# Nanobody variants against a bacterial HIT domain-containing protein

Target, a bacterial HIT domain-containing protein: MNQDCIFCKIIAKQIPGKFIQETDDLIVIADIAPKAPIHYLIIPKKHIKNIQSTTDADQAMLGNILLMAKKLSQDLSGSQEFKLVSNNGASVGQSVFHLHVHFLAGKNLHFQV

Starting nanobody (VHH), numbered sequentially along the chain: EVQLVESGGGLVQPGRSLTLSCAASGFISGFQAMGWYRQAPGKQRELVAAIDGGDTHYADSVKGRFTISRDNAKNSIYLQMNSLRPEDTALYYCARMPSPVGPGGHEVWGQGTQVTVSS

Predicted structure:
Amino acid sequence: MNQDCIFCKIIAKQIPGKFIQETDDLIVIADIAPKAPIHYLIIPKKHIKNIQSTTDADQAMLGNILLMAKKLSQDLSGSQEFKLVSNNGASVGQSVFHLHVHFLAGKNLHFQV
Amino acid sequence: EVQLVESGGGLVQPGRSLTLSCAASGFISGFQAMGWYRQAPGKQRELVAAIDGGDTHYADSVKGRFTISRDNAKNSIYLQMNSLRPEDTALYYCARMPSPVGPGGHEVWGQGTQVTVSS
Repeated sequence: MNQDCIFCKIIAKQIPGKFIQETDDLIVIADIAPKAPIHYLIIPKKHIKNIQSTTDADQAMLGNILLMAKKLSQDLSGSQEFKLVSNNGASVGQSVFHLHVHFLAGKNLHFQV
Repeated sequence: EVQLVESGGGLVQPGRSLTLSCAASGFISGFQAMGWYRQAPGKQRELVAAIDGGDTHYADSVKGRFTISRDNAKNSIYLQMNSLRPEDTALYYCARMPSPVGPGGHEVWGQGTQVTVSS
């Protein structure tokens, strides 16, 4: 638990978040400045800076991120198509140093890679 | 409205040290990520160092030589630059990074402070 991490504080319920889902090892919250009609953040409860900082012991948690995306897609009211984006490093746009994956859906998201 | 003001730049000899300071006017929450970027003439702006809570990040070219730190009571971040090299010559910018949660939506940039490393 990192006391100065905004995601850790949300996970610990010390500050509010718009919770969509919560499991033993993940939370899903809404992005406050959405870039698509549906924009969620899939966030491991374990404080890990980025994918580069993971170890083999994180395999189940990492797999659960992708399975959570599947679960979220099943709740979509239109197309069940979505994009996942993970920014792993401040130089490529990571602005919170706690691993998180953007789930984007609900509209045509062409050519955003 | 948040404004960032950098200071501490100057002309120094190779191998010497400088400390850059960035003071924020207005509220910056202690858990918003902050960083130092630099831009040398003819080059793109690049990340030098970033801090988010207790986590830090450094560009490979500065690891072991530069240290970012944060003083929430003074609403400031710092960049300690040791063992300076001519390739560190650049305009150094302080930035508050955007946040996907909480009140700090968009990025904020300072005006920059010049660091010149030359014999």

All structures and outcomes described here were computed, and none was measured.

## H57→W

In the nanobody's CDR2, H57 lay against target A90 and F97. Changing it to tryptophan was predicted to be tolerated, without benefit, and the starting design remained the parent sequence. The larger ring also reached target S91, but nanobody L47 lost its contact with S91, and nanobody M97 lost target S95. The gain and losses may have cancelled out.

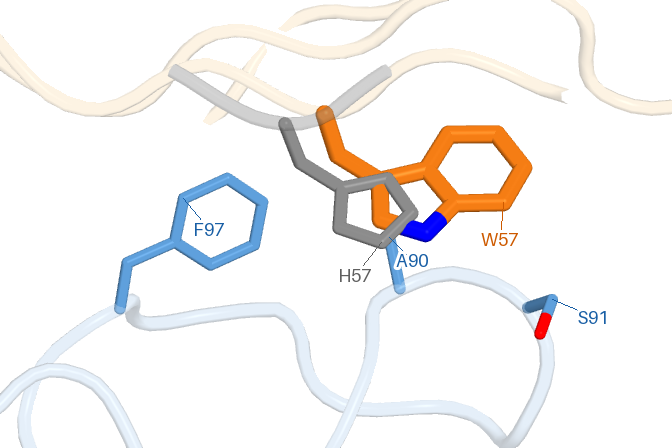
H57→W, with the old side chain in gray, the new one in orange and target A90, S91 and F97 in blue. In every panel, a dashed line is a polar contact in that particular model; a bond that most other predictions lack is treated as absent in the text.

## A50→E

This variant put glutamate in place of CDR2's A50, which touched target F97. It was predicted to weaken binding and was dropped. The model could not place the variant reliably, but a long, charged side chain probably fitted poorly where a methyl group had met an aromatic ring.

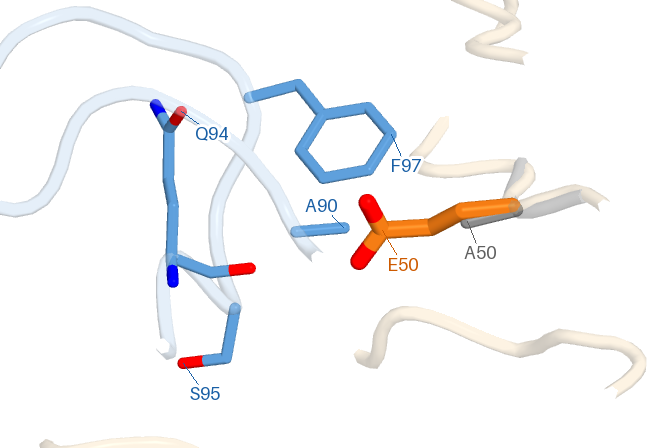
A50→E overlaid on the parent's pose, with target A90, Q94, S95 and F97.

## P100→G

P100 in CDR3 sat among target F7, L41 and V96, and its backbone hydrogen-bonded to that of target I32. With glycine there, predicted affinity decreased, so proline stayed. No dependable binding geometry emerged. Removing the ring probably cost both hydrophobic contact and loop rigidity.

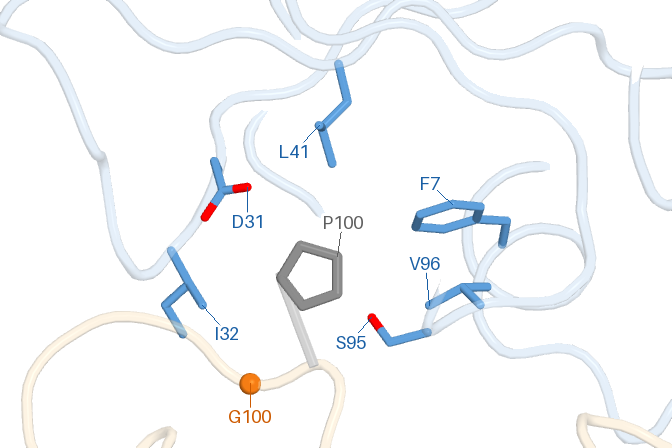
P100→G overlaid on the parent's pose, with target F7, I32, L41 and V96.

## T56→M

Methionine replaced T56, a CDR2 residue whose backbone hydrogen-bonded to target K49. Predicted binding was essentially unchanged, and the parent sequence kept threonine. M56 made the same bond, although nanobody D55 lost contact with K49. An interaction made through the main chain likely depended little on the side chain.

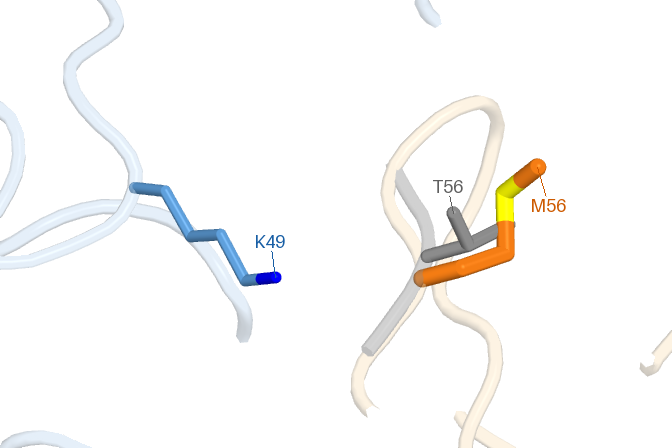
T56→M beside target K49.

## F31→Y

F31 in CDR1 rested on target I6 and K9. The change to tyrosine was predicted to be neutral and was not carried forward. Y31 kept those contacts and added target D4 and I15. The aromatic ring shared by both residues may have been what mattered, since the wider contact brought no evident advantage.

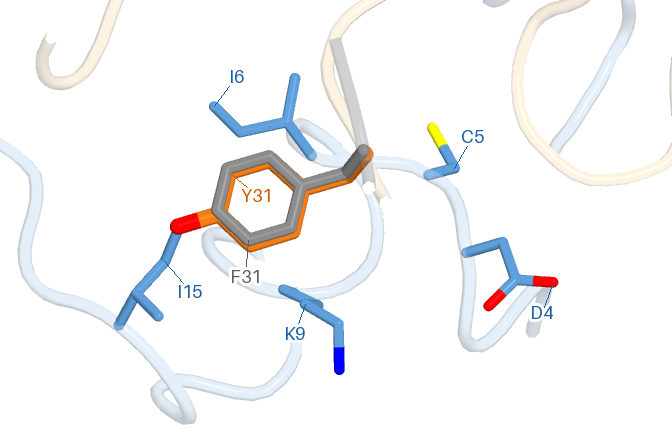
F31→Y with target D4, I6, K9 and I15.

## P100→N

Asparagine took the place of the CDR3 proline that contacted target F7, I32, L41 and V96. By the model, this variant was less likely to bind, and it was set aside. Its contacts were uncertain, but a polar amide would be a poor match for these nonpolar neighbours and would not constrain the backbone as proline does.

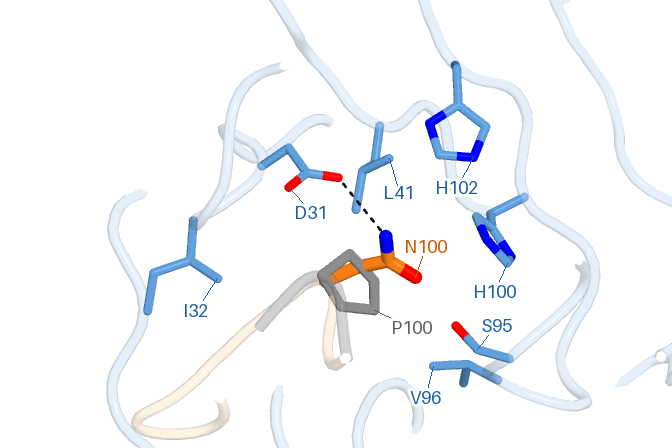
P100→N with target D31, I32, L41 and V96.

## V101→Y

V101 in CDR3 nestled against target I6, F7 and I10. Tyrosine at this position was predicted to be damaging, and valine was retained. The complex could not be modelled with confidence. A hydrophobic patch that suited compact valine may have had no room for a large ring with a polar tip.

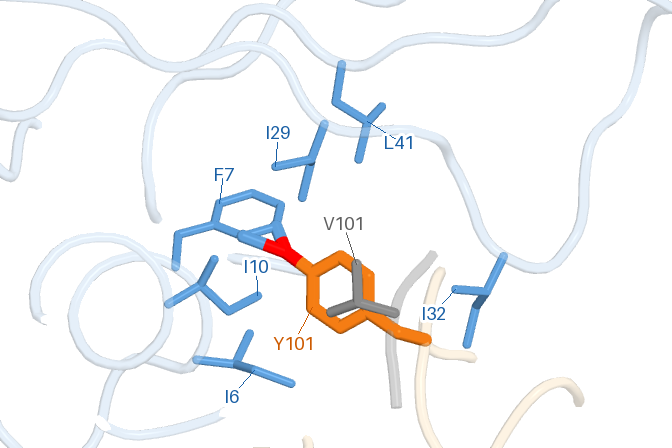
V101→Y with target I6, F7 and I10.

## G53→I

G53 in CDR2, which only grazed target D4, was changed to isoleucine. Predicted affinity fell, leaving the parent sequence as it was. The variant had no reliable placement, and so faint an original contact did not explain the loss. The loop may have needed glycine's small size or backbone freedom.

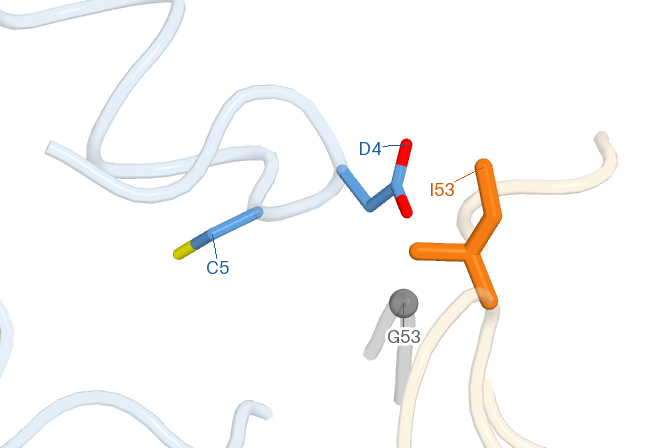
G53→I near target D4 and C5.

## P100→L

This change put leucine at CDR3 position 100, where proline had met target F7, L41 and V96. It was predicted to weaken binding and was not kept. Although the model gave no trustworthy contacts, the result suggested that hydrophobicity alone could not replace proline's shape and hold on the backbone.

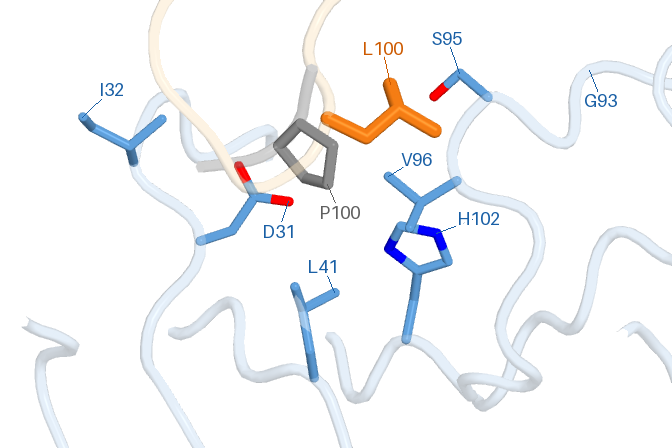
P100→L overlaid on the parent's pose, with target I32, L41 and V96.

## D55→E

D55 in CDR2 hydrogen-bonded to target H47 and lay against target K49 and F97. Lengthening it to glutamate was predicted to strengthen binding, and this variant became the parent sequence. E55 retained the H47 bond and the F97 contact, though not the K49 contact in this model. The extra methylene may have let the carboxylate meet the histidine with better geometry.

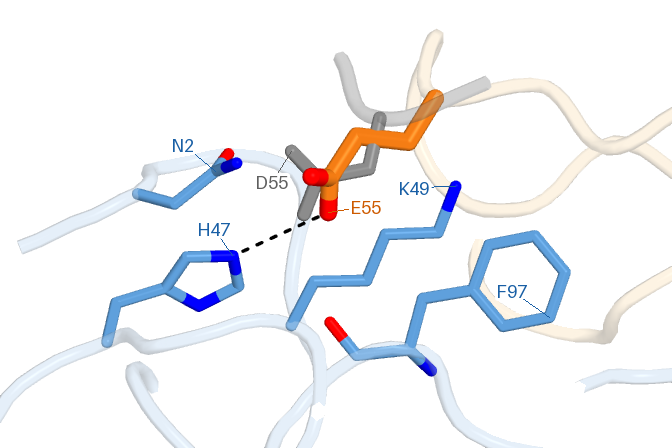
D55→E with target N2, H47, K49 and F97.

## D52→I

D52 in CDR2 touched target F97 and hydrogen-bonded to its backbone. With isoleucine there, the model rated the nanobody less likely to bind than the new parent sequence, so aspartate stayed. The bound arrangement was uncertain, but a hydrocarbon side chain cannot form that hydrogen bond, which probably contributed.

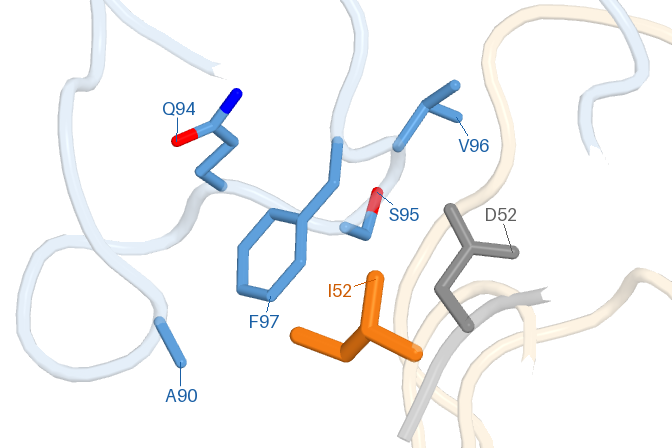
D52→I with target S95, V96 and F97.

## D52→A

The same aspartate, bonded to the main chain of target F97, was trimmed to alanine. Predicted affinity decreased sharply, and the change was discarded. No convincing complex was obtained. Because alanine is unlikely to crowd its neighbours, the missing carboxylate was a better explanation than excess bulk.

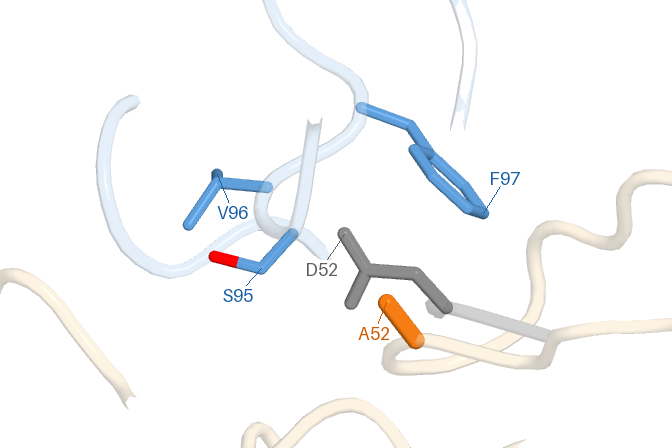
D52→A with target S95, V96 and F97.

## E55→Y

Tyrosine replaced nanobody E55, which hydrogen-bonded to target H47 and leaned on target F97. The change was predicted to be severely damaging, and glutamate remained. The new contacts could not be established. This site near H47 and K49 of the target seemed to favor an acidic group over a bulky neutral ring.

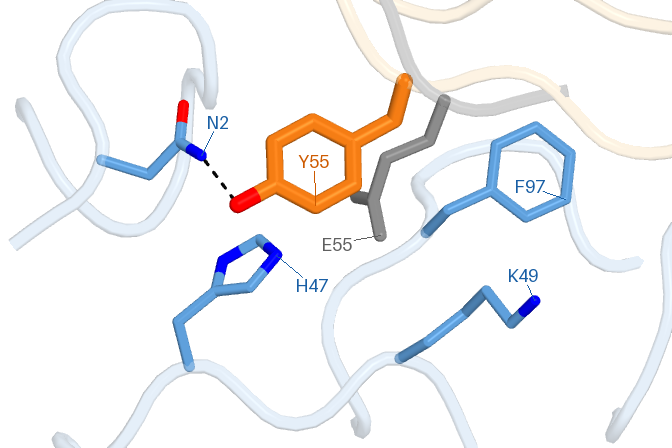
E55→Y with target N2, H47, K49 and F97.

## P100→Y

CDR3's P100, seated by target L41 and V96 and backbone-bonded to target I32, was changed to tyrosine. This variant was far less likely to bind, by the model, and was dropped. Its position on the target was unresolved. Like glycine, asparagine and leucine, tyrosine probably failed to preserve the loop's shape, and its size may have added crowding.

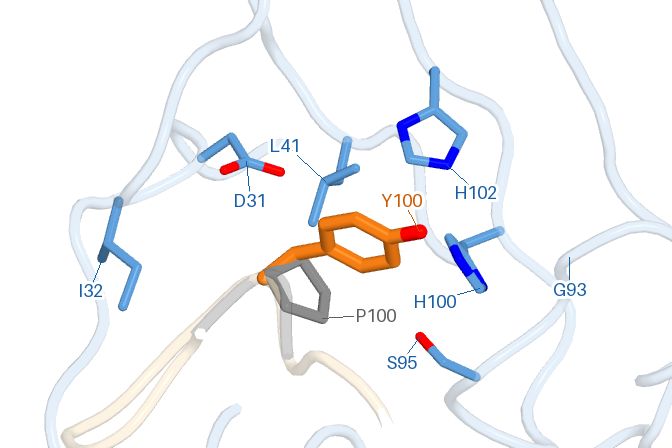
P100→Y with target D31, I32, L41 and S95.

## H57→D

This variant exchanged CDR2's H57, which contacted target A90 and F97, for aspartate. It was predicted to be advantageous, and the parent sequence now carried D55→E + H57→D. D57 kept both contacts and gained a hydrogen bond to the A90 backbone, while nanobody P98 lost its packing against target S95. A short carboxylate is a good partner for a backbone NH, which may explain why it helped where tryptophan's larger surface had not.

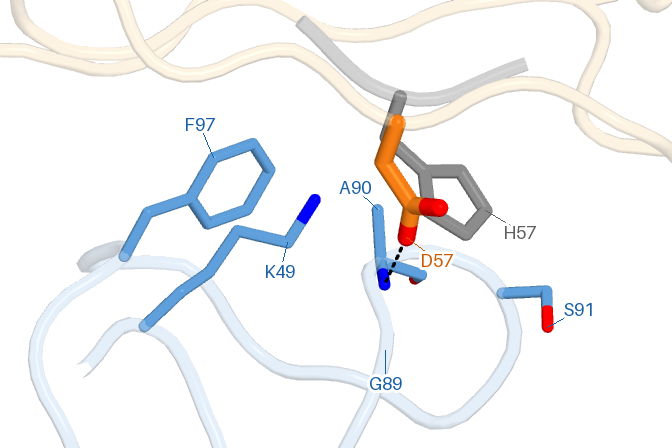
H57→D with target G89, A90, S91 and F97.

## D52→Y

Tyrosine was substituted for nanobody D52, the hydrogen-bond partner of the target F97 backbone. Binding was predicted to weaken greatly, so the parent sequence stood. Y52 touched target C5, V96 and F97 and bonded to the backbone of target I6 instead. Elsewhere, nanobody F31 gained target C5 and nanobody A33 gained target S95, while nanobody A50 lost F97. The new contacts apparently could not make up for the original bond and the fit around F97.

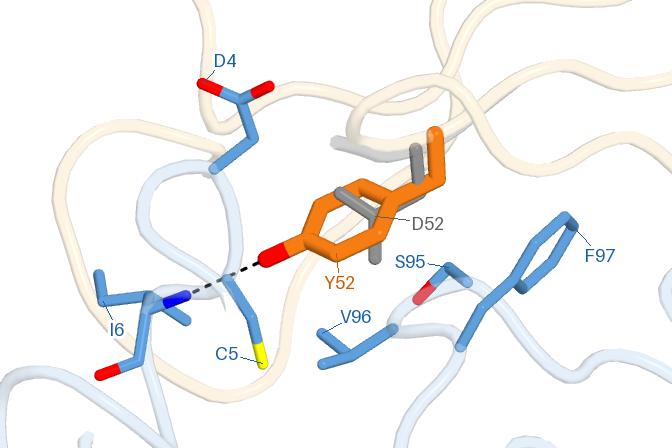
D52→Y with target C5, I6, V96 and F97.

## A33→G

A33 in CDR1 made only glancing contact with target S95. Glycine was predicted to be tolerated but offered no advantage, and it was not adopted. G33 stayed at the fringe of S95, while nanobody P98 regained its packing there and the backbone of nanobody G53 bonded to target N2. The alanine methyl group seemed to contribute little.

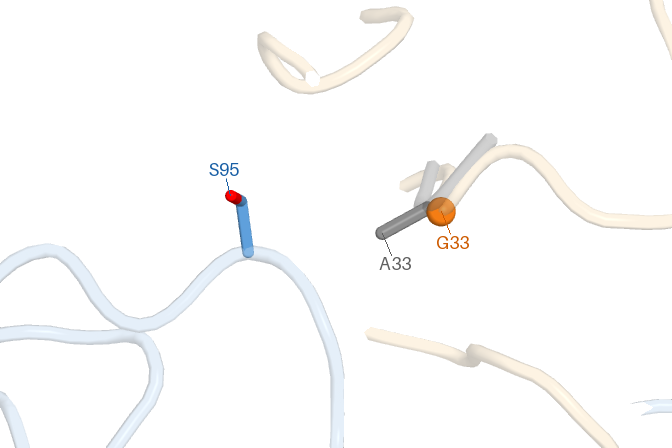
A33→G beside target S95.

## D52→M

Here methionine replaced D52, the CDR2 residue that lay on target F97 and bonded to its backbone. A large drop in predicted affinity followed, and the change was rejected. M52 touched target V96 and F97 but made no hydrogen bond. Together with the isoleucine, alanine and tyrosine variants, this suggested that packing could not substitute for aspartate's bond to F97.

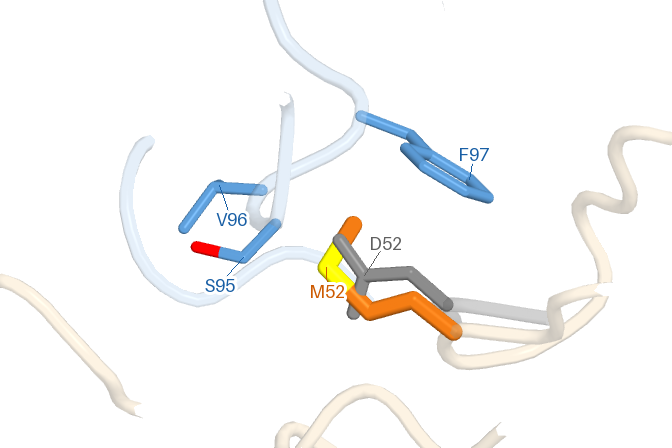
D52→M with target S95, V96 and F97.

## G30→R

G30 in CDR1 had no consistent contact with the target. Changing it to arginine increased predicted affinity, and the change joined the parent sequence. R30 formed a salt bridge with target D4, which apparently outweighed the nearby positive charge of target K9. Nanobody F31 also reached target I15, and the nanobody G53 backbone bonded to target N2. Nanobody E55 packed against target H47 and lost a contact with K49 that had varied between models. The salt bridge was the likeliest cause, since the I15 and N2 contacts had appeared in earlier variants without benefit.

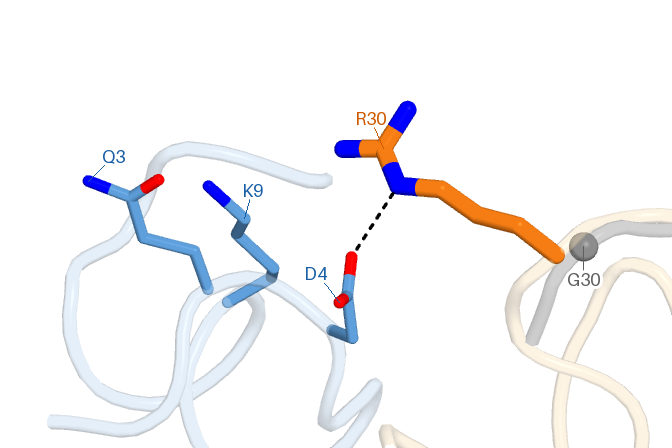
G30→R with target Q3, D4 and K9.

## G30→R + D55→E + H57→D

The best design overall combined these three changes. By the model, it was far more likely to bind than the starting nanobody, although its interface was predicted with only moderate confidence.

Final sequence: EVQLVESGGGLVQPGRSLTLSCAASGFISRFQAMGWYRQAPGKQRELVAAIDGGETDYADSVKGRFTISRDNAKNSIYLQMNSLRPEDTALYYCARMPSPVGPGGHEVWGQGTQVTVSS

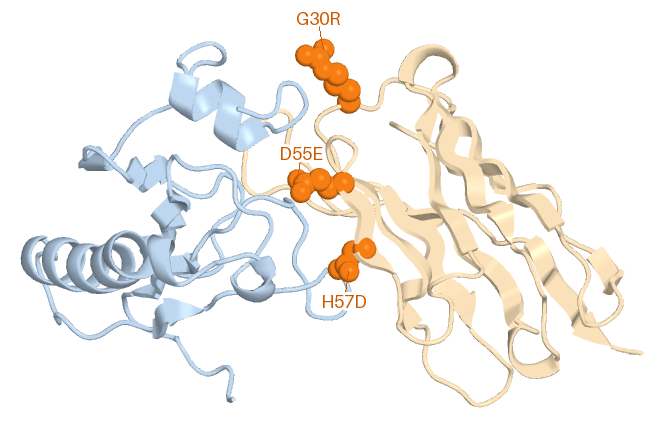
The final complex, with the target in pale blue, the nanobody in pale orange and the side chains of G30→R + D55→E + H57→D as orange spheres.

## What the predictions favored against this target

Around target F97, the predictions favored acidic CDR2 side chains with specific hydrogen-bond partners: D52 for the F97 backbone, E55 for target H47 and D57 for the target A90 backbone. Beside them, small, nonpolar A50 suited the contact with F97.

In CDR3, the preference was for compact hydrophobic residues, with P100 against target L41 and V96, and V101 against target I6, F7 and I10. In CDR1, either phenylalanine or tyrosine at position 31 covered target I6 and K9, and arginine at position 30 paired with target D4. Backbone bonds from nanobody G53, T56, P98 and P100, and packing by L47 and M97, completed the modelled interface.

The predictions argued against replacing nanobody D52 or P100, placing glutamate at position 50, or introducing bulk in the form of isoleucine at 53 or tyrosine at 55 or 101. Touching more of the target was not enough in itself, as each predicted gain came from a charged side chain within reach of a suitable polar partner.